# Redesigning a minibinder for a Rhizobium DUF7674 protein

The target was a DUF7674 family protein from Rhizobium.

Target sequence: MFEPLLEADPSFREKWERFQNEYRSEDELPLYLALSDFARHLIENLETGNTLRFDGIFDVVERWHVDGDPYVQEAATIGLLEDLQNTNLHREKTCPEDFLPWLRPATRVWWARVHEFWGSDTKPIGAL

Starting binder sequence: MFEERRELYSEFRRNVNSTEEIRALSREELEEAKKMAEELLKYFDGPAGNYISAILKEIKKALQ

The two are predicted to dock like this:
């Protein structure tokens, strides 16, 4: 699940390992929190122009939406995509729409639904 | 009322996104975040509820 992401973006592996160690006594890792941290990592990389790995990263995210079990699919949307669209996490140099060039087909569908959710006139995510 | 719950969720997500943020909050800020999470859990289940619950767990750890 997370190993393909770390292969696509080795720069997150150190933080991931610290996260795993912190939660090693738990029955399950709080994946949503790890993905929230990863979203901040991606936004920082976007801001600094460090986007070489983004094609590989968003290939992994696409496979989470297409091939993931229900928990993985939900985590990818709620844990990652919602935070990438959180304007409080972007500074004046970036905005959520800057991620559009890397979004693959299934991810783009969910991205649009998250965008509608943030617009406050739409149904909650998951109410198809 | 539905718009108010969504606005509260949006505000919660903007301000409480990571374990690092939670650990940096003052006790007053942690208590406010705890109230927000508990109120949201009355209305959100499924994936959003799971996220809110995970954050609430970390908030409670920081308050002890």
């Amino acid at each position: 699940m997370f190993e393909p992401l770390l292969e696509a973006d080795p720069s997150f592996r150190e933080k991931w390992e610290r996260f795993q160690n912190e939660y090693r006594s738990e029955d399950e890792l709080p994946l949503y929190l790890a993905l929230s941290d990863f979203a901040r990592h991606l936004i920082e990389n976007l801001e600094t122009g460090n986007t070489l790995r983004f094609d590989g990263i968003f290939d992994v995210v696409e496979r989470w939406h297409v091939d993931g079990d229900p928990y993985v699919q939900e985590a990818a949307t709620i844990g990652l995509l919602e935070d990438l669209q959180n304007t409080n996490l972007h500074r004046e140099k970036t905005c959520p729409e800057d991620f559009l060039p890397w979004l693959r087909p299934a991810t783009r569908v969910w991205w649009a639904r998250v965008h509608e959710f943030w617009g406050s006139d739409t149904k909650p995510i998951g109410a198809l | 009322m539905f718009e108010e719950r969504r606005e509260l969720y949006s505000e919660f997500r903007r301000n409480v996104n990571s374990t690092e943020e939670i650990r940096a909050l003052s006790r007053e800020e942690l208590e406010e975040a705890k109230k927000m999470a508990e109120e949201l859990l009355k209305y959100f289940d499924g994936p959003a509820g799971n996220y809110i619950s995970a954050i609430l767990k970390e908030i409670k750890k920081a308050l002890q």

All structures, and the effect of every replacement, came from computational predictions rather than measurements.

## P47Q

The P47Q variant's predicted engagement with the target remained steady. The replacement swapped a rigid proline in the binder's fourth helix for a flexible, polar glutamine, but neither version could be placed reliably on the target, leaving no contacts to compare. The starting design remained the incumbent.

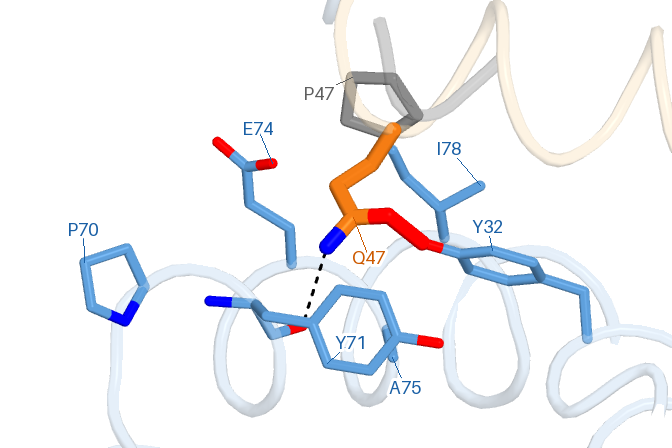
P47Q, with the old side chain in gray, the new one in orange and target residues, including Tyr32, Glu74 and Ile78, in blue. In every panel, a dashed line is a polar contact in that particular model; the description keeps to bonds found in a majority of the models.

## R14A and S18T

The pairing of R14A and S18T was worth a look, because it improved predicted binding. The binder now took up a well-defined position. Its Ala14, in the first helix, rested against target Asn88 and Leu89 and made a backbone hydrogen bond to target Arg40. In the following loop, Thr18 nestled against target Ser36, Asp37 and Arg40.

Removing a long, positive side chain near the target's Arg40 may have eased crowding and repulsion, though neither replacement was tested alone. This variant became the incumbent.

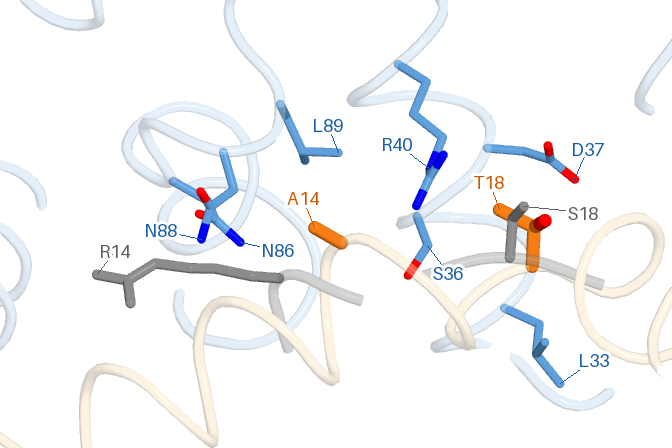
R14A and S18T beside target Ser36, Asp37, Arg40, Asn88 and Leu89.

## R6F and A14Q

Together, R6F and A14Q rendered the modelled binder less sticky toward the target, and its placement became uncertain again. In the incumbent's first helix, Arg6 had hydrogen-bonded to the backbone of target Phe117 and Ser120 and formed a salt bridge with target Asp121. A phenylalanine side chain could do neither, and glutamine may have been too large for the niche of binder Ala14. Both replacements were dropped.

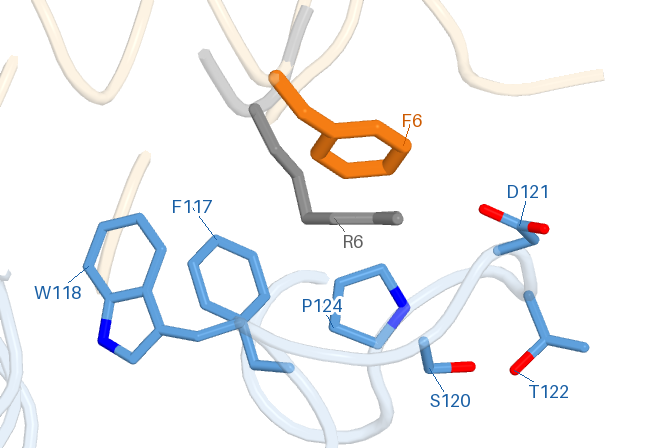
R6F laid onto the earlier design's pose, near target Phe117, Ser120 and Asp121.

## F2Y

With F2Y, predicted engagement stayed about level. Phe2, near the start of the binder's first helix, had leaned on target Lys123, whereas tyrosine only grazed target Asp121. Binder Arg23 also stopped packing against target Glu22. The added hydroxyl appeared to offer nothing useful, and the incumbent stood.

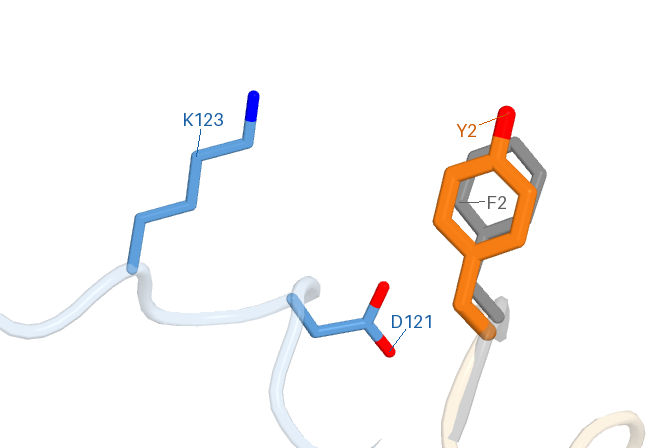
F2Y with target Asp121 and Lys123.

## N17S

N17S strengthened predicted binding to the target. Asn17, in a binder loop, had hydrogen-bonded to target Ser36, Arg40 and Asp83, while serine retained only the backbone bond to Ser36. The contacts did not explain the gain, although a smaller residue may have let the loop sit more comfortably. Ser17 was carried forward.

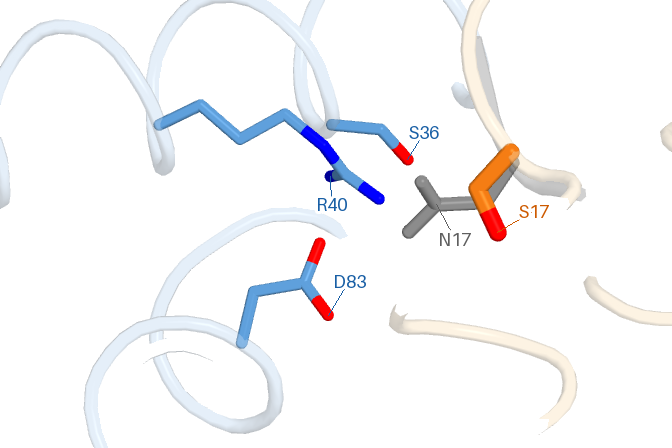
N17S among target Ser36, Arg40 and Asp83.

## P47I

P47I left the binder less sticky in the prediction. Like the proline, isoleucine lay against target Glu74 and Ile78, but it touched target Leu128 in place of Ala127. Elsewhere, binder Phe2 lost its contact with target Lys123. Proline's compact ring may have suited this part of the fourth helix better than a branched side chain, and the incumbent kept it.

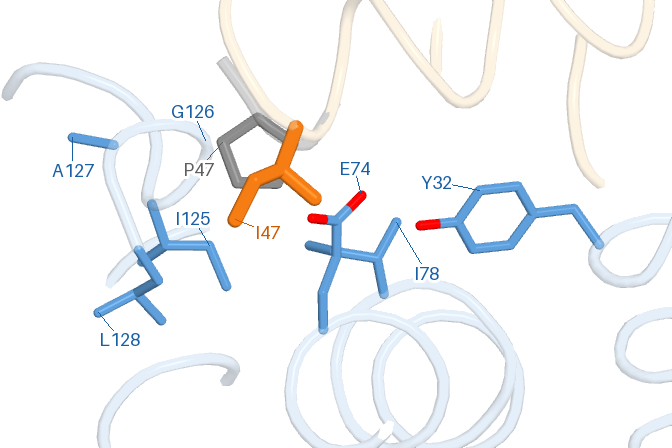
P47I near target Glu74, Ile78, Ala127 and Leu128.

## R6K

The R6K variant was predicted to engage the target about as well as the incumbent. Binder Arg6 had hydrogen-bonded to the backbone of target Phe117, Trp118 and Ser120, and lysine reached that of Phe117, Ser120 and Thr122. Either long, positive side chain seemed able to serve the carbonyl oxygens where this target helix ended. Arg6 stayed.

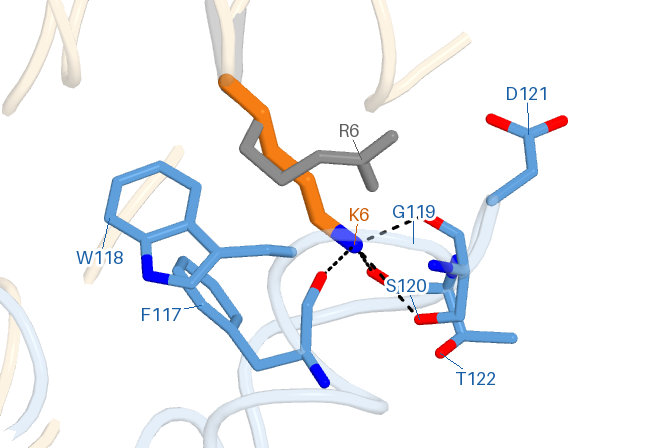
R6K beside target Phe117, Trp118, Ser120 and Thr122.

## A14I and Y43D

A14I with Y43D merited a look, because it impaired predicted binding. Binder Ile14 kept alanine's contacts with target Arg40, Asn88 and Leu89, and position 43, in the third helix, had no consistent partner before or after. However, binder Arg6 lost its hydrogen bond to target Trp118, and binder Ser10 its backbone bond to target Asn86. Extra bulk could have nudged the first helix, or aspartate could have unsettled the binder's own fold. Neither was kept.

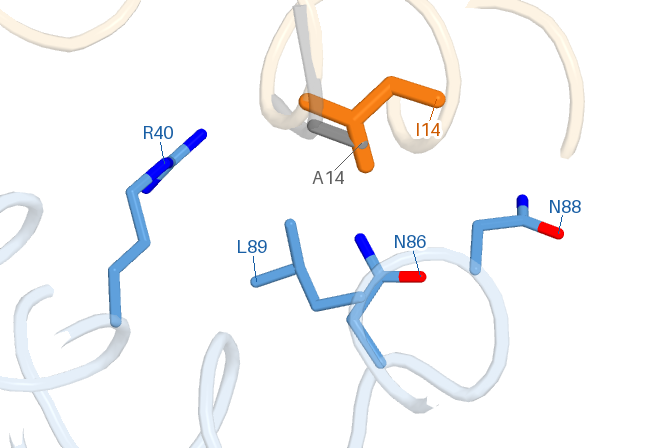
A14I with target Arg40, Asn86, Asn88 and Leu89.

## S10Q and Y51K

S10Q and Y51K together lowered the binder's predicted stickiness. In the first helix, Ser10 had hydrogen-bonded through its hydroxyl to target Asn86 and Asn88 and touched target Trp118. Glutamine preserved only the backbone bond to Asn86.

In the fourth helix, Lys51 kept tyrosine's contacts with target Tyr32, Ser36 and Ile78 and added a salt bridge to target Asp83, while binder Ile55 parted from target Leu33. The losses may have outweighed the new charge pair. The incumbent was unchanged.

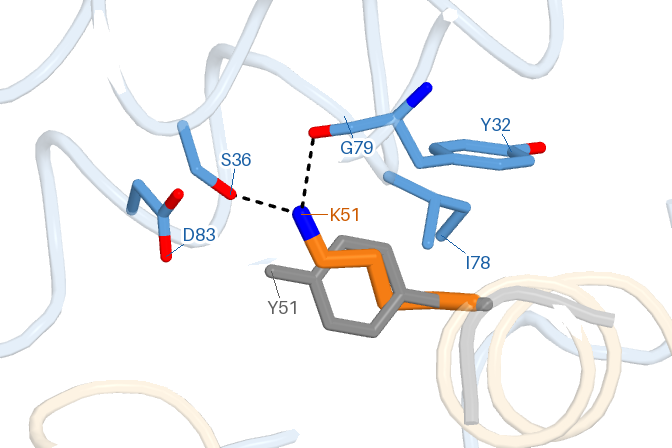
Y51K among target Tyr32, Ser36, Ile78 and Asp83.

## E3K and A48I

With E3K and A48I, predicted engagement intensified. Binder Glu3 had put a negative charge close to target Asp121, and lysine removed that repulsion while making little contact itself. In the fourth helix, Ala48 had scarcely reached target Ile78, whereas isoleucine settled against the hydrophobic Phe117 and Leu128 of the target. Better charge matching, fuller packing or both could have been responsible, and both replacements entered the incumbent.

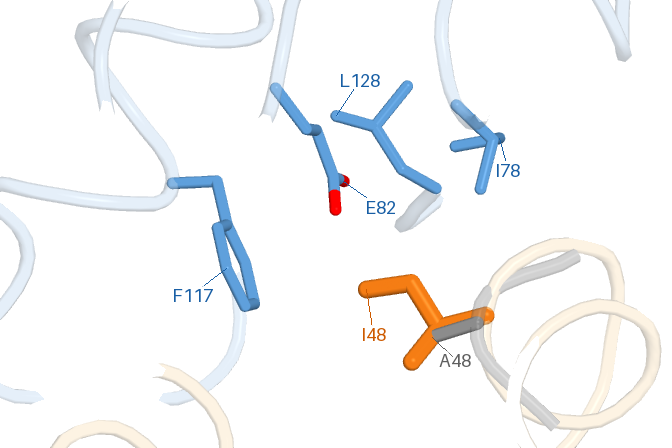
A48I near target Ile78, Phe117 and Leu128.

## R13M

R13M deserved attention, because it improved computed binding. Arg13, in the binder's first helix, had formed salt bridges with target Glu82 and Asp83 and a hydrogen bond to the backbone of target Ile78. Methionine gave these up, keeping just the backbone bond to target Arg40.

Other contacts appeared, however: binder Tyr9 packed against target Glu82, binder Lys3 met target Asp121, and binder Ser17 gained a hydrogen bond to target Ser36. Arginine's departure may have let the surrounding interface fit more closely. Met13 was carried forward.

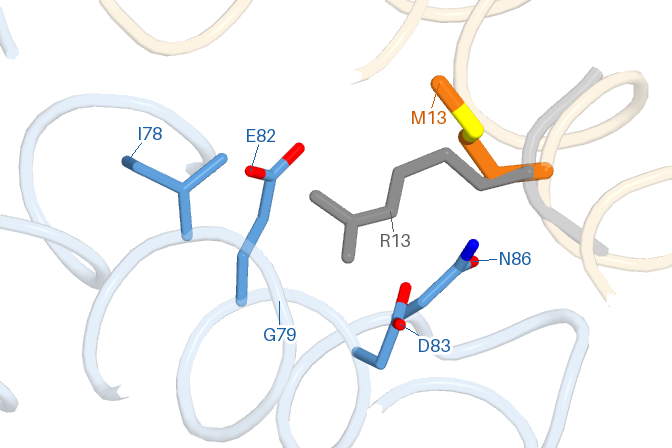
R13M beside target Ile78, Glu82 and Asp83.

## A14H and R23H

A14H and R23H rendered the modelled binder far less sticky, with no dependable position on the target. Histidine may have overfilled the space that binder Ala14 occupied beside target Asn88 and Leu89. In the second helix, a mostly neutral histidine was also a poor substitute for Arg23 in its salt bridge with target Glu22. The two effects could not be separated, and the incumbent held.

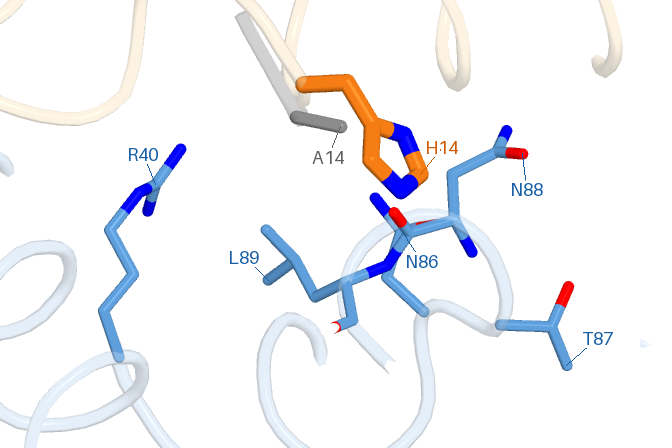
A14H laid onto the earlier design's pose, near target Arg40, Asn88 and Leu89.

## Y51K

The Y51K variant's predicted engagement intensified. Lysine gave up tyrosine's hydrogen bond to target Ser36 but still lay along target Tyr32 and Ile78. It also hydrogen-bonded to the Ile78 backbone and formed salt bridges with target Glu82 and Asp83. Binder Thr19 traded packing against target Phe19 and Leu33 for a hydrogen bond to target Tyr23.

The same replacement had fared worse alongside S10Q, when the binder still carried Arg13. Glutamine may have masked a benefit, or removing arginine may have freed the acidic pair for lysine. This variant became the incumbent.

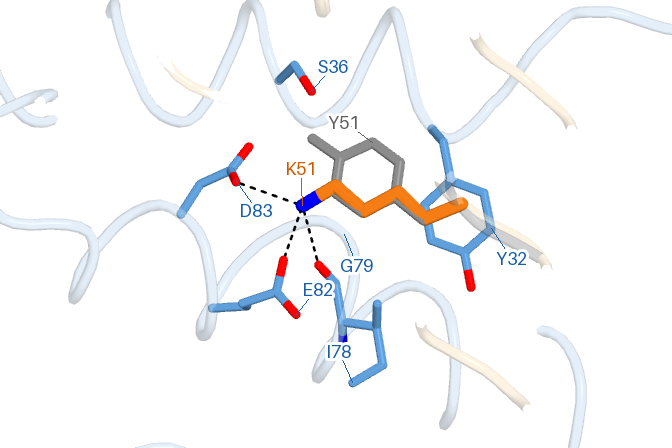
Y51K with target Tyr32, Ile78, Glu82 and Asp83.

## F2N and N50D

F2N combined with N50D impaired predicted binding. By now, binder Phe2 was tucked against target Phe117, Thr122, Lys123 and Pro124, but the smaller, polar asparagine only brushed target Asp121. In the fourth helix, Asn50 had hydrogen-bonded to target Glu74, where aspartate instead brought like charges together. Both changes looked unfavorable, and neither was retained.

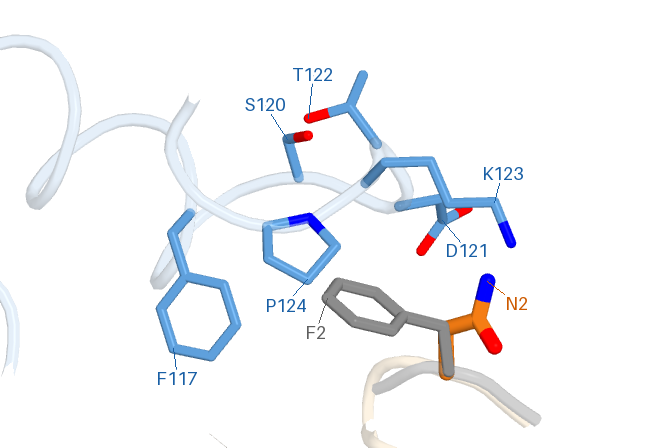
F2N near target Phe117, Asp121, Thr122, Lys123 and Pro124.

## Y9L and F44Y

Y9L and F44Y made the binder far less sticky in the prediction. Tyr9, in the first helix, had both hydrogen-bonded to target Glu82 and pressed against target Phe117 and Trp118. Leucine reached only the aromatic pair. Binder loop residue 44 touched target Phe117 with or without the hydroxyl, but binder Phe2 lost its hold on target Phe117, Thr122 and Lys123. Either replacement might have disturbed this cluster of rings, and the variant was set aside.

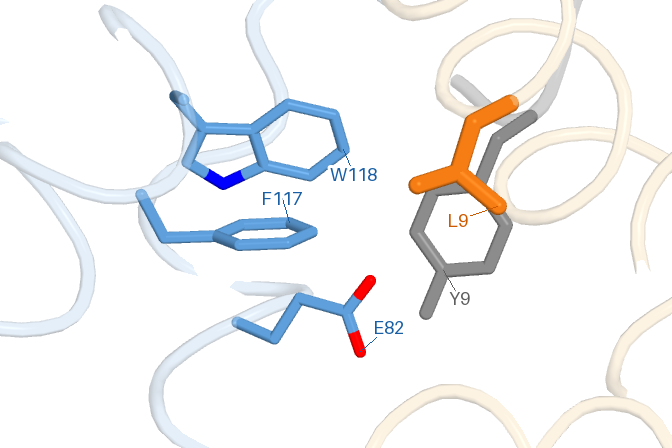
Y9L beside target Glu82, Phe117 and Trp118.

## Y9V and S10D

With Y9V and S10D, predicted engagement faded sharply. Binder Val9 touched only target Trp118, losing tyrosine's contacts with Glu82 and Phe117. Binder Asp10 lacked serine's side-chain hydrogen bonds to target Asn86 and Asn88 and placed a negative charge near target Glu82. Meanwhile, binder Arg6 let go of the target's Phe117 backbone and picked up Glu82 and Gln85. Lost packing and charge repulsion may both have contributed, and the incumbent remained.

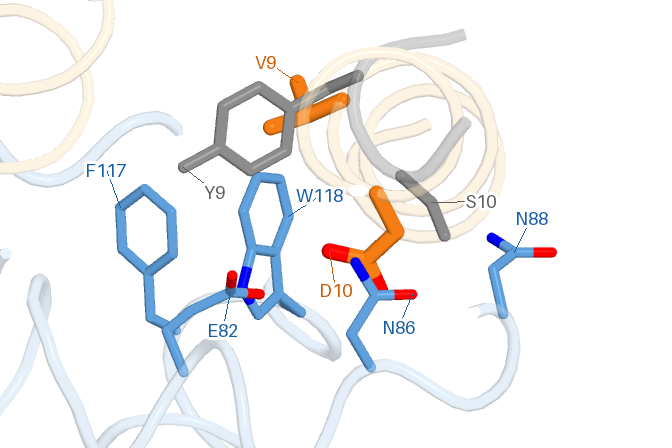
Y9V and S10D with target Glu82, Asn86, Asn88, Phe117 and Trp118.

## S10K and M13N

S10K with M13N was worth a look, because it hardly moved predicted binding. Binder Lys10 lost serine's side-chain hydrogen bonds but found a new one to target Thr87 and stayed against target Trp118. Binder Asn13 added a hydrogen bond to target Asp83. These gains may have been offset elsewhere, since binder Ser17 lost bonds to target Ser36 and Arg40, and binder Asp45 its salt bridge to target Lys123. Neither replacement was adopted.

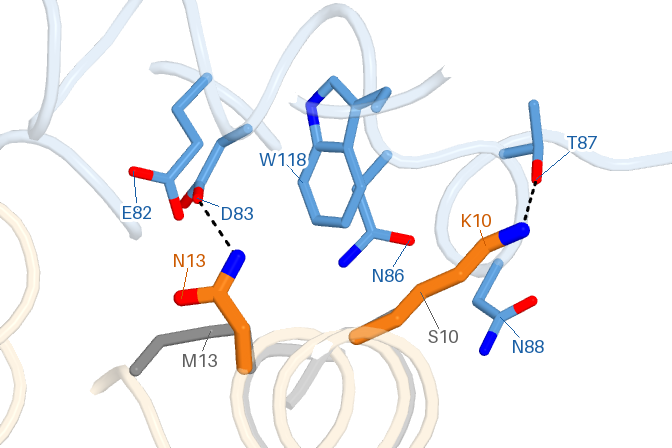
S10K and M13N among target Asp83, Asn86, Thr87, Asn88 and Trp118.

## E21Q and K61Y

E21Q and K61Y left the modelled binder about as sticky as before. Each removed a salt bridge: Gln21, in the second helix, only skimmed target Arg40, while Tyr61, in the fourth, rested against target Glu26 without pairing charges. Those bridges may have contributed little, as is common for charges exposed to water. The incumbent stayed in place.

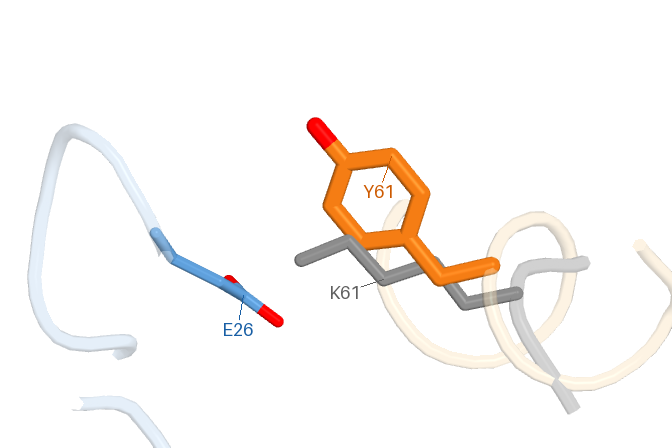
K61Y beside target Glu26.

## S10I and M13A

The variant carrying S10I and M13A showed a steep fall in predicted engagement. Both residues kept their backbone hydrogen bonds, and binder Ile10 still touched target Trp118, but it had no hydroxyl to offer target Asn86 and Asn88. Binder Lys3, Tyr9 and Ser17 also lost contacts with target Asp121, Phe117 and Ser36, respectively. That spread suggested a shift along the first helix, which either replacement could have caused. Both were discarded.

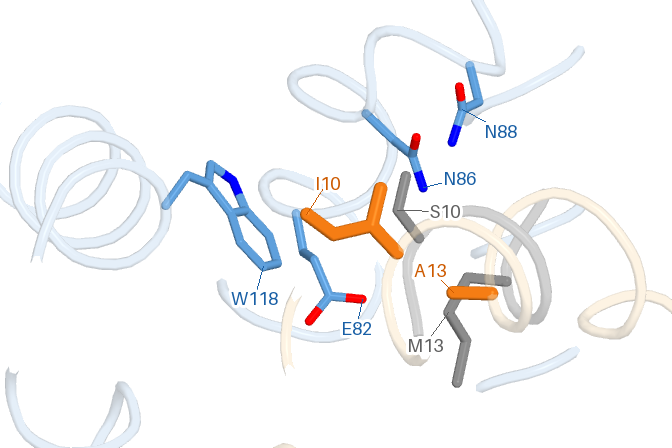
S10I and M13A near target Glu82, Asn86, Asn88 and Trp118.

## The final design

The best design was the incumbent established by Y51K alone, and it carried E3K, R13M, R14A, N17S, S18T, A48I and Y51K. Its predicted binding was far better than that of the start, and its interface was modelled with confidence.

Final binder sequence: MFKERRELYSEFMANVSTTEEIRALSREELEEAKKMAEELLKYFDGPIGNKISAILKEIKKALQ

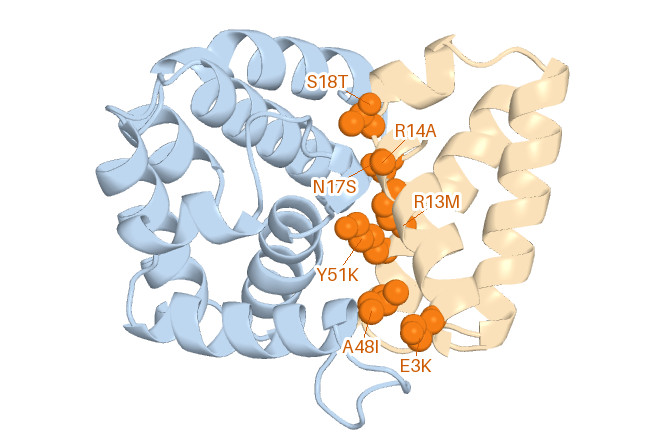
The whole final complex, with the target in pale blue, the binder in pale orange and side chains that differ from the start as orange spheres.

## What this target wants from a binder

The predictions favored an interface carried mainly by the binder's first and fourth helices. Around target Phe117 and Trp118, they preferred substantial hydrophobic side chains, supplied by binder Phe2, Tyr9, Phe44 and Ile48, with Tyr9 also bonding to target Glu82. Arginine or lysine at binder position 6 suited the nearby target backbone.

For the target's acidic Glu82 and Asp83, the favored arrangement was lysine at binder position 51 with a neutral residue such as methionine at 13. Compact binder residues did best elsewhere: Ser10 by target Asn86 and Asn88, Ala14 by target Leu89, Ser17 and Thr18 by target Ser36 and Arg40, and Pro47 by target Ile78.

The predictions disfavored isoleucine at binder position 47. On the less certain evidence of paired replacements, they also argued against bulk at 14, loss of the rings at 2 and 9, a branched hydrophobic residue at 10, and negative charges at 3, 10 or 50, where the binder faced the target's own acidic side chains.